The target was ribonuclease P protein component 2 from Methanobacterium.

Target sequence: MNQKLKILPPAMRDKKRYIAFELIFQGHMTREDVIDTIIEGSLYLYGACGTGKFDIWVVKLWKCGKNTSPHGNPDENYMRGIIRCRREEVDSVRAVLPTITRFRGKNVVFHTLGISGTIKSAIKNFIKL

Starting minibinder: DIIKILEAIIEILRYIIEILLQRIEREPGDSSELKDILYIVLVLLEILNYALYRIRQAEERRQ

This is the structural model for those sequences.
Amino acid sequence: MNQKLKILPPAMRDKKRYIAFELIFQGHMTREDVIDTIIEGSLYLYGACGTGKFDIWVVKLWKCGKNTSPHGNPDENYMRGIIRCRREEVDSVRAVLPTITRFRGKNVVFHTLGISGTIKSAIKNFIKL
Amino acid sequence: DIIKILEAIIEILRYIIEILLQRIEREPGDSSELKDILYIVLVLLEILNYALYRIRQAEERRQ
Repeated sequence: MNQKLKILPPAMRDKKRYIAFELIFQGHMTREDVIDTIIEGSLYLYGACGTGKFDIWVVKLWKCGKNTSPHGNPDENYMRGIIRCRREEVDSVRAVLPTITRFRGKNVVFHTLGISGTIKSAIKNFIKL
Repeated sequence: DIIKILEAIIEILRYIIEILLQRIEREPGDSSELKDILYIVLVLLEILNYALYRIRQAEERRQ
């Protein structure tokens, strides 16, 4: 009940959603590589017109050291990050990440950690574990 | 071949996801069950994708 009573007009609460993710990859990936990987995946599933309406934006990325590997494999590189997209498109955008298996001939894996309405909540609940 | 089998299953799941997304778009007011199914398929795809990642990585190290 209380959560429903807190629903504000769309202009005040935001029109965005934030998807927290973990990226496992081989070699080196820059912020631009991460952006390219996600956009290429979206283009494959939805095309240019579909992708254009999502308003996808990589908000933040954190490179994790090998000592912080959640899977215990020292040969894997890890990042965590946050994607912003339009609220009404969140289901479409979150579907992109699991479908991505390779980037420029190297293996990659995205795990969705969670979705929230604010960056602060995304960091608190999914990034800072 | 395990890699080929996993790749085929992943492609089937991608196709299912596309169908689910199309259905949800057509019936936005009555799509909660379809969204539940979508989330389950997405979780399965993440699990399989990581399994494929690990198997491909092992094959690359043998080369």

All structures and outcomes here are computed predictions, untested by experiment.

## Round 1: Leu21 and Gln57

The binder received Leu21→Ile and Gln57→Ile. Leu21, in its first helix, lay against target Tyr46; Gln57, in its second, only grazed target Gln26 and a nearby loop. The variant was predicted to bind better and became the parent sequence. Ile21 met target Ser92, Ile57 settled against Gln26, and binder Glu11 gained a hydrogen bond to target Tyr44. Firmer packing may have helped, though neither substitution was tested alone.

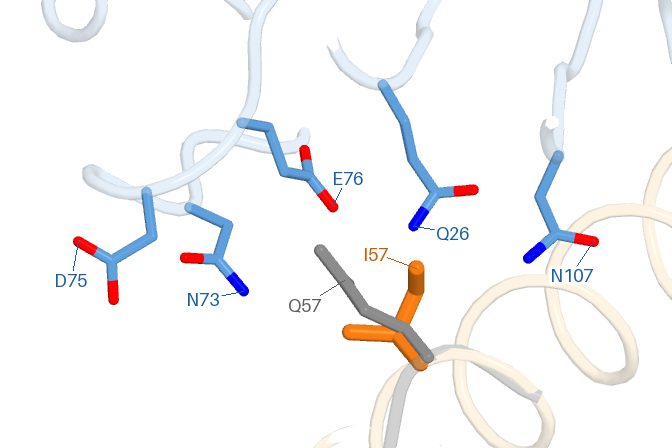
Gln57→Ile beside target Gln26, Asn73, Asp75 and Glu76, with the old side chain gray, the new one orange and target residues blue. These views use one predicted model apiece and draw its polar contacts as dashes; the discussion ignores those that don't recur across predictions.

## Round 2: Asn49 and Arg56

Next came Asn49→Arg and Arg56→Val, both in the second helix. Asn49 hydrogen-bonded to the target backbone at Pro98 and Ile100, while Arg56 touched target Arg102 and bonded to Asn107. In the prediction, this variant was much the weaker binder and was discarded. It could not be placed reliably on the target. Arginine may have been too long for the backbone site, or valine too short to reach Asn107.

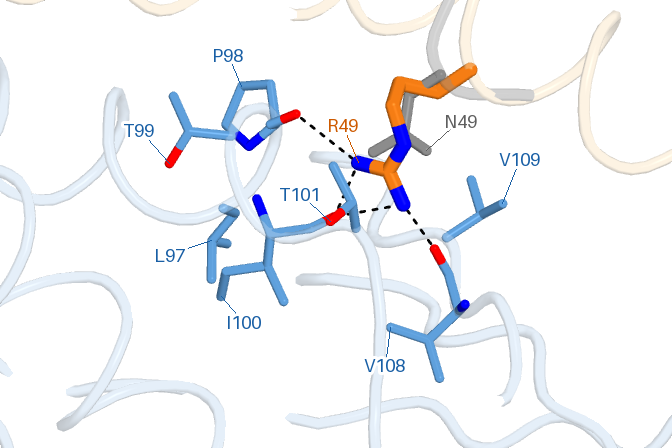
Asn49→Arg near target Pro98, Ile100 and Thr101.

## Round 3: Tyr50 and Arg54

Tyr50→Phe was paired with Arg54→Leu. Tyr50 rested on Val109 and His111 in a target strand, and Arg54 had no lasting partner. Modelled binding deteriorated, so the parent sequence stayed. Phe50 kept the same neighbours and Leu54 found none, leaving the loss unexplained by the contacts.

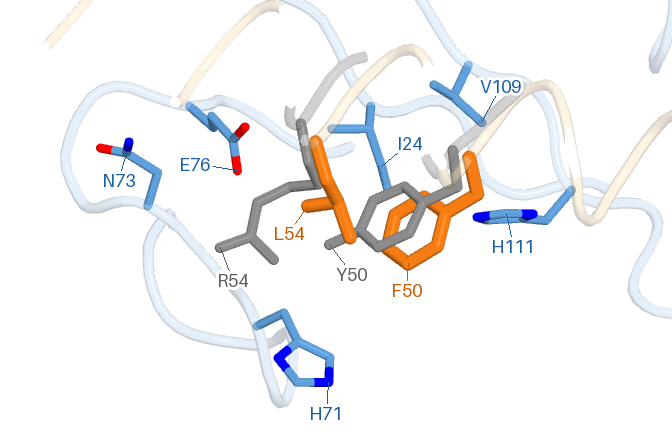
Tyr50→Phe and Arg54→Leu near target His71, Glu76, Val109 and His111.

## Round 4: Ile10 and Glu60

This round combined Ile10→Phe and Glu60→Gln. Ile10, in the first helix, touched target Thr101; Glu60, near the end of the second, hydrogen-bonded to target Gln26 and Asn107. The variant showed reduced predicted binding and was dropped. Phe10 additionally reached target Thr99, but Gln60 bonded only to Gln26, and binder Glu11, Arg14 and Ile21 each lost a contact. Either substitution could have contributed.

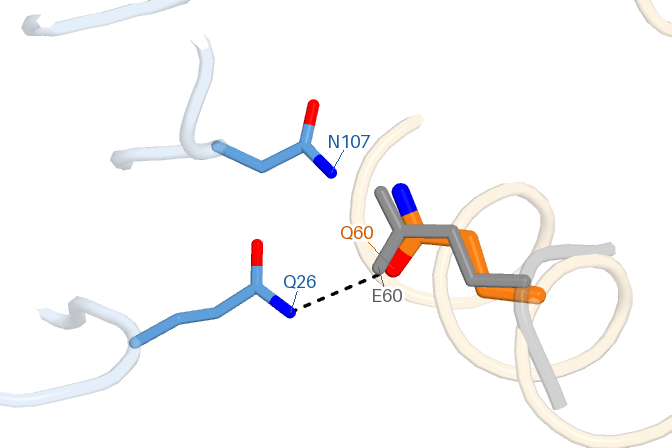
Glu60→Gln beside target Gln26 and Asn107.

## Round 5: Glu60

Glu60→Gln was then made alone, at the residue bridging target Gln26 and Asn107. Computed binding went down, and the glutamate was retained. Again only the Gln26 bond survived. A carboxylate accepts hydrogen bonds through both oxygens, which probably suited the paired target amides better. This substitution could therefore account for the previous loss without any harm from Phe10.

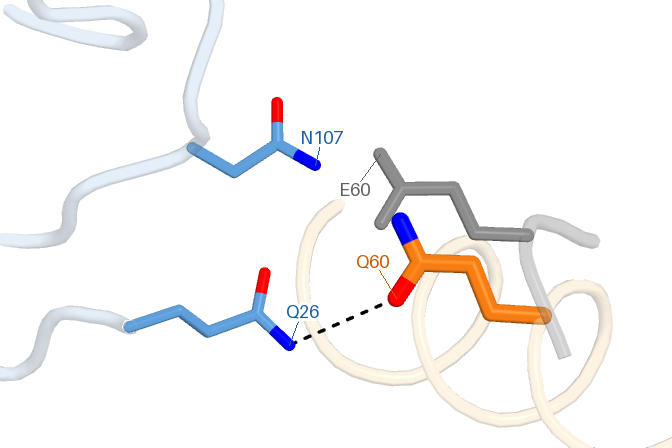
Glu60→Gln with target Gln26 and Asn107.

## Round 6: Ile21 and Tyr53

Ile21→Leu restored the starting residue, alongside Tyr53→Phe. Ile21 touched target Ser92, while Tyr53 covered target Ile24, Glu76 and the strand from Asn107 to Val109. The predicted change was a decrease in binding, and neither was kept. Phe53 held its patch and even widened it. Leu21 returned to Tyr46, while binder Glu11 and Glu25 lost their bonds to target Tyr44 and Lys53, so a shifted first helix may have been responsible.

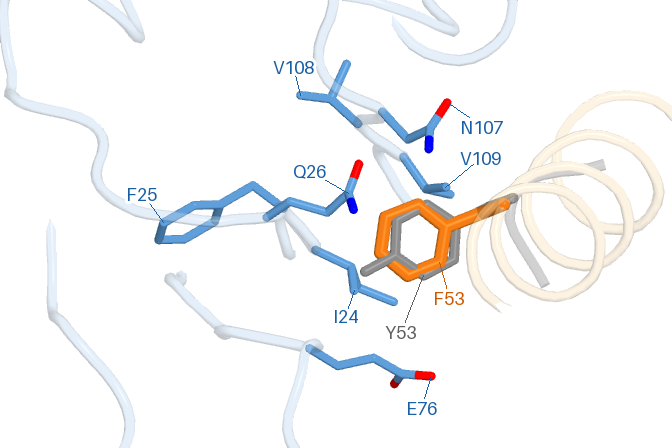
Tyr53→Phe among target Ile24, Gln26, Glu76, Asn107 and Val109.

## Round 7: Lys35 and Leu42

Lys35→Val and Leu42→Ala both lay in the second helix, facing a target helix. Lys35 formed a salt bridge with its Asp91, and Leu42 nestled against its Arg94, Ala95 and Pro98. The binder was expected to bind far worse, and the pair was rejected. No dependable binding arrangement emerged. Removing a charge pair and a hydrophobic anchor together was plausibly too costly.

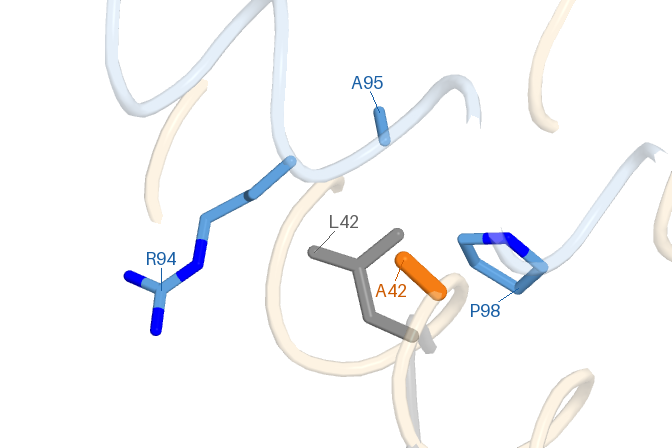
Leu42→Ala facing target Arg94, Ala95 and Pro98.

## Round 8: Ile10 and Glu18

The first helix took Ile10→Glu and Glu18→Ile, at residues touching target Thr101 and Leu45, respectively. This variant was modelled as much weaker than the parent sequence and was set aside. Ile18 added a contact with target Tyr44, but Glu10 hardly reached Thr101, and binder Glu11 lost its Tyr44 bond. A charge may have suited the packing site at position 10 poorly, though the two effects were not separated.

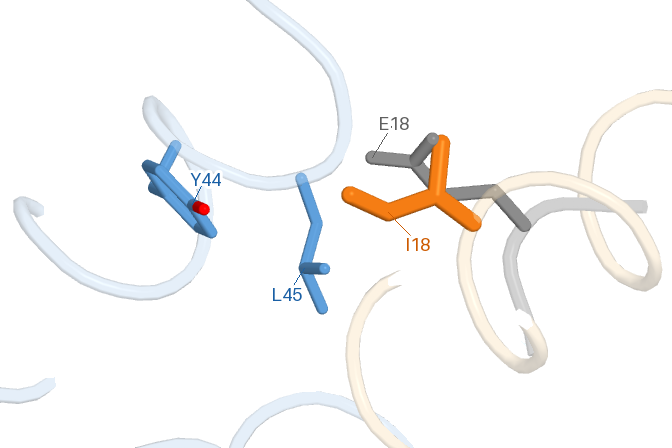
Glu18→Ile beside target Tyr44 and Leu45.

## Round 9: Leu45

Leu45→Ala shortened a second-helix side chain that lay against target Pro98 and Thr99. Predicted binding improved, making this the new parent sequence. Ala45 touched only Pro98, yet binder Glu46 gained a hydrogen bond to target His111, Arg56 gained one to the target backbone at Thr101, and Glu11 packed against Tyr44. The leucine had probably kept the binder from seating closely.

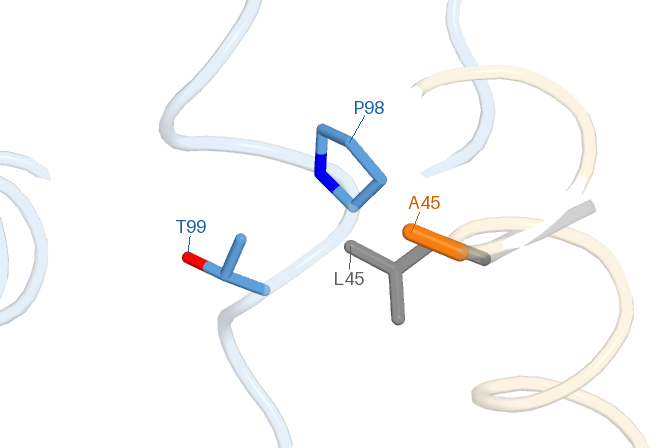
Leu45→Ala next to target Pro98 and Thr99.

## Round 10: Ile17 and Asn49

Ile17→Val accompanied Asn49→Leu. Ile17, in the first helix, merely brushed the target, whereas Asn49 bonded to its backbone at Pro98 and Ile100. The variant showed sharply reduced binding in the model and was abandoned. Its position on the target was uncertain. Leucine resembles asparagine in size, but its side chain cannot hydrogen-bond, making it the likelier cause.

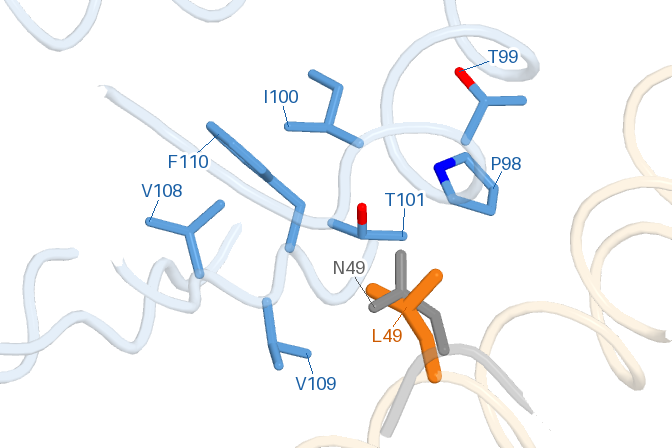
Asn49→Leu near target Pro98, Ile100 and Val109.

## Round 11: Tyr39 and Arg56

The second helix received Tyr39→Leu and Arg56→Tyr. Tyr39 hydrogen-bonded to target Asp91; Arg56 bonded to target Thr101 and lay along Arg102 and Asn107. Computed binding fell steeply, and the parent sequence stood. Leu39 only skimmed target Arg94, and Tyr56 retained just Asn107. Losing hydrogen bonds at both sites probably outweighed any relief of repulsion between binder Arg56 and target Arg102.

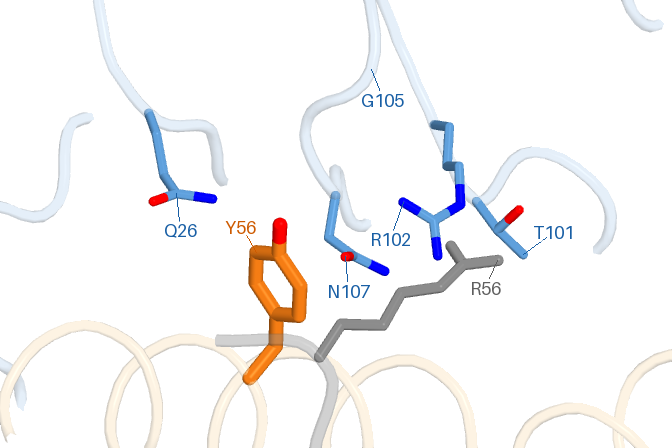
Arg56→Tyr near target Thr101, Arg102 and Asn107.

## Round 12: Asn49 and Ile57

Asn49→Leu was tried with Ile57→Ala. Asn49 held the target backbone at Pro98 and Ile100, and Ile57 leaned on target Gln26. A large decrease in binding was predicted, so neither went forward. Once more, no trustworthy complex was obtained. Every replacement of Asn49 had ended this way, implicating its backbone bonds, although a second substitution was always present.

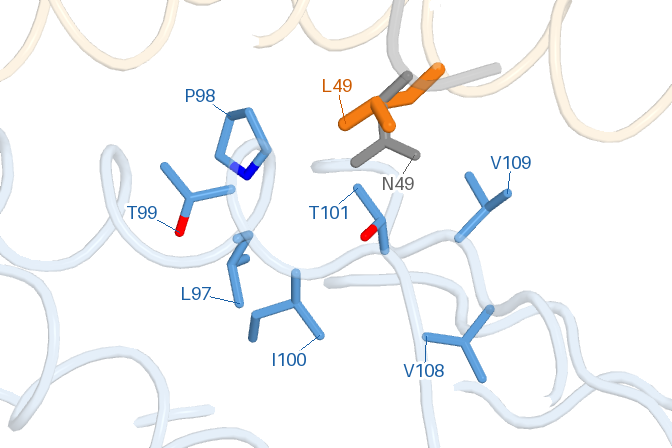
Asn49→Leu beside the target stretch from Leu97 to Thr101.

## Round 13: Glu11 and Glu25

Glu11→Arg and Glu25→Met altered the first helix. Glu11 packed against and hydrogen-bonded to target Tyr44; Glu25 paired with target Lys53, close to the like-charged Glu89. The variant was expected to bind much worse and was not kept. Arg11 found no stable partner, and Met25 made only glancing contact with target Lys53 and Ser92. Losing both polar attachments probably loosened this helix.

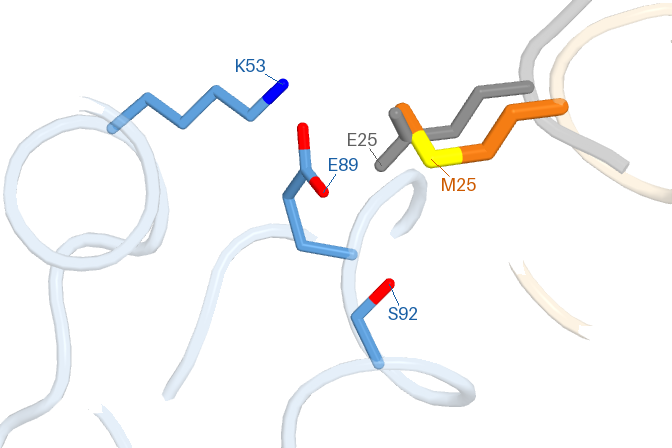
Glu25→Met near target Lys53, Glu89 and Ser92.

## Round 14: Glu11

Glu11→Ile, on its own, replaced the binder residue bonded to target Tyr44. Against the parent sequence, it was predicted to be far weaker and was rejected. Ile11 made no consistent contact, and binder Ile21 lost packing with target Tyr46 and Asp91. Like arginine, isoleucine cannot accept a side-chain hydrogen bond from tyrosine, suggesting that this bond helped position the first helix.

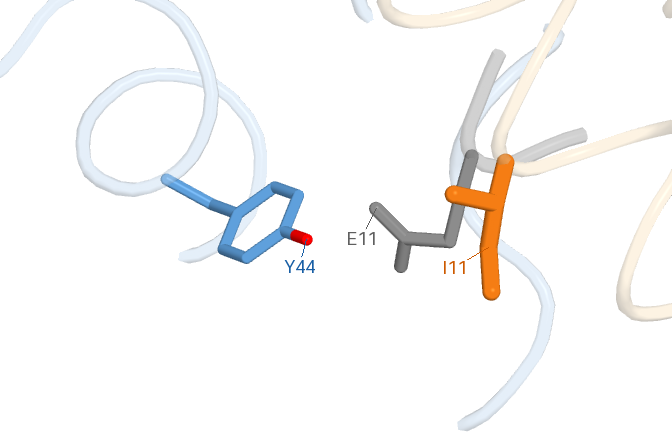
Glu11→Ile opposite target Tyr44.

## Round 15: Ile19 and Tyr50

Ile19→Glu came with Tyr50→Gln. Ile19, in the first helix, had no regular target contact, while Tyr50 lay on target Val109 and His111. Modelled binding improved, and both entered the parent sequence. Gln50 gave up Val109 but hydrogen-bonded to His111, and binder Glu18 gained packing with target Leu45 and Tyr46. The new bond was a plausible cause, though Glu19, still without a partner, may have acted indirectly.

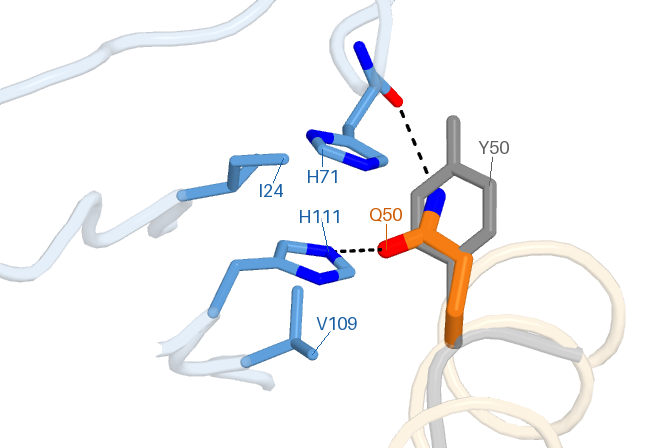
Tyr50→Gln near target Ile24, His71, Val109 and His111.

## Round 16: Glu46

Glu46→Pro fell in the middle of the second helix, where the glutamate hydrogen-bonded to target His111 and the backbone of Thr112. The variant showed lower predicted binding and was discarded. Pro46 touched only target Pro98, and binder Lys35 lost its salt bridge to Asp91. Besides removing the glutamate's bonds, proline may have distorted the helix.

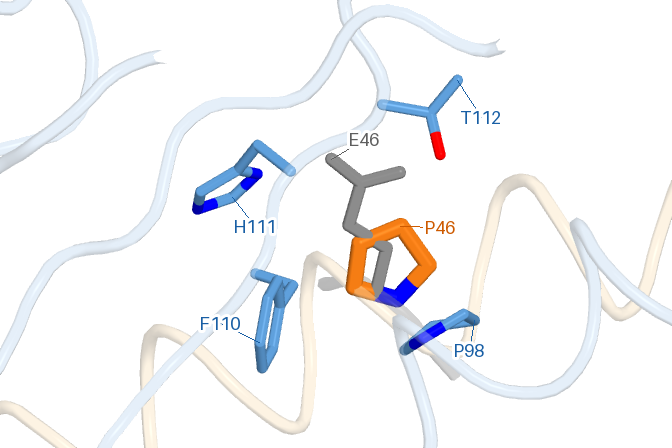
Glu46→Pro near target Pro98, His111 and Thr112.

## Round 17: Tyr53

Tyr53→Leu replaced a binder ring that covered target Ile24 and Asn107 to Val109 and hydrogen-bonded to Glu76. Computed binding went down, so the tyrosine stayed. Leu53 preserved the strand contacts but lost Glu76. Phenylalanine had also appeared in a weaker variant, consistent with a role for the hydroxyl, though that test included another substitution.

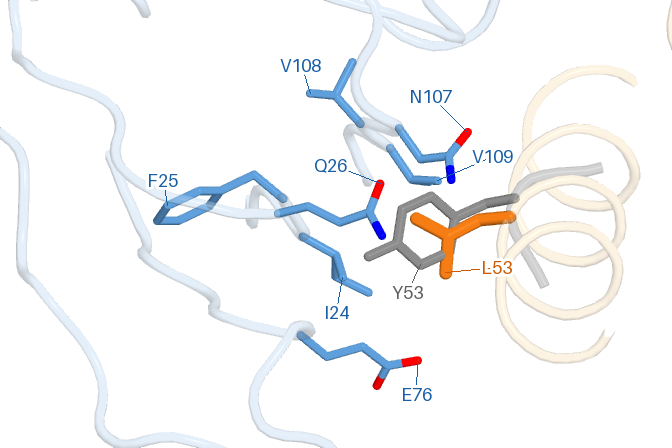
Tyr53→Leu among target Ile24, Glu76, Asn107 and Val109.

## What the predictions favored

The best design came from round 15 and was predicted to bind far better than the start, with a confidently modelled interface. It carried Ile19→Glu, Leu21→Ile, Leu45→Ala, Tyr50→Gln and Gln57→Ile.

Final sequence: DIIKILEAIIEILRYIIEELIQRIEREPGDSSELKDILYIVLVLAEILNQALYRIRIAEERRQ

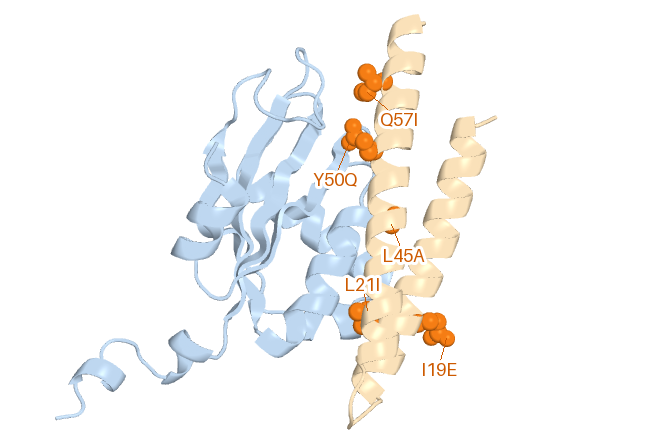
The final complex, with the target pale blue, the binder pale orange and side chains that differ from the start as orange spheres.

Single substitutions gave the clearest guidance. The predictions favored a small side chain at binder position 45 against target Pro98, and tyrosine at 53 to cover the strands and reach Glu76. They also favored glutamates at 11 for target Tyr44, at 46 for His111 and Thr112, and at 60 for Gln26 and Asn107.

Paired substitutions pointed, less firmly, to asparagine at binder position 49 for the target backbone, glutamine at 50 for His111, and arginine at 56 for Thr101. Hydrophobic packing appeared to suit binder Ile10, Ile21, Leu42 and Ile57, while binder Lys35 and Tyr39 engaged target Asp91, and Glu25 paired with target Lys53.

The predictions argued against bulk at binder position 45, proline at 46 and, above all, trading well-placed hydrogen-bonding side chains for hydrophobic ones.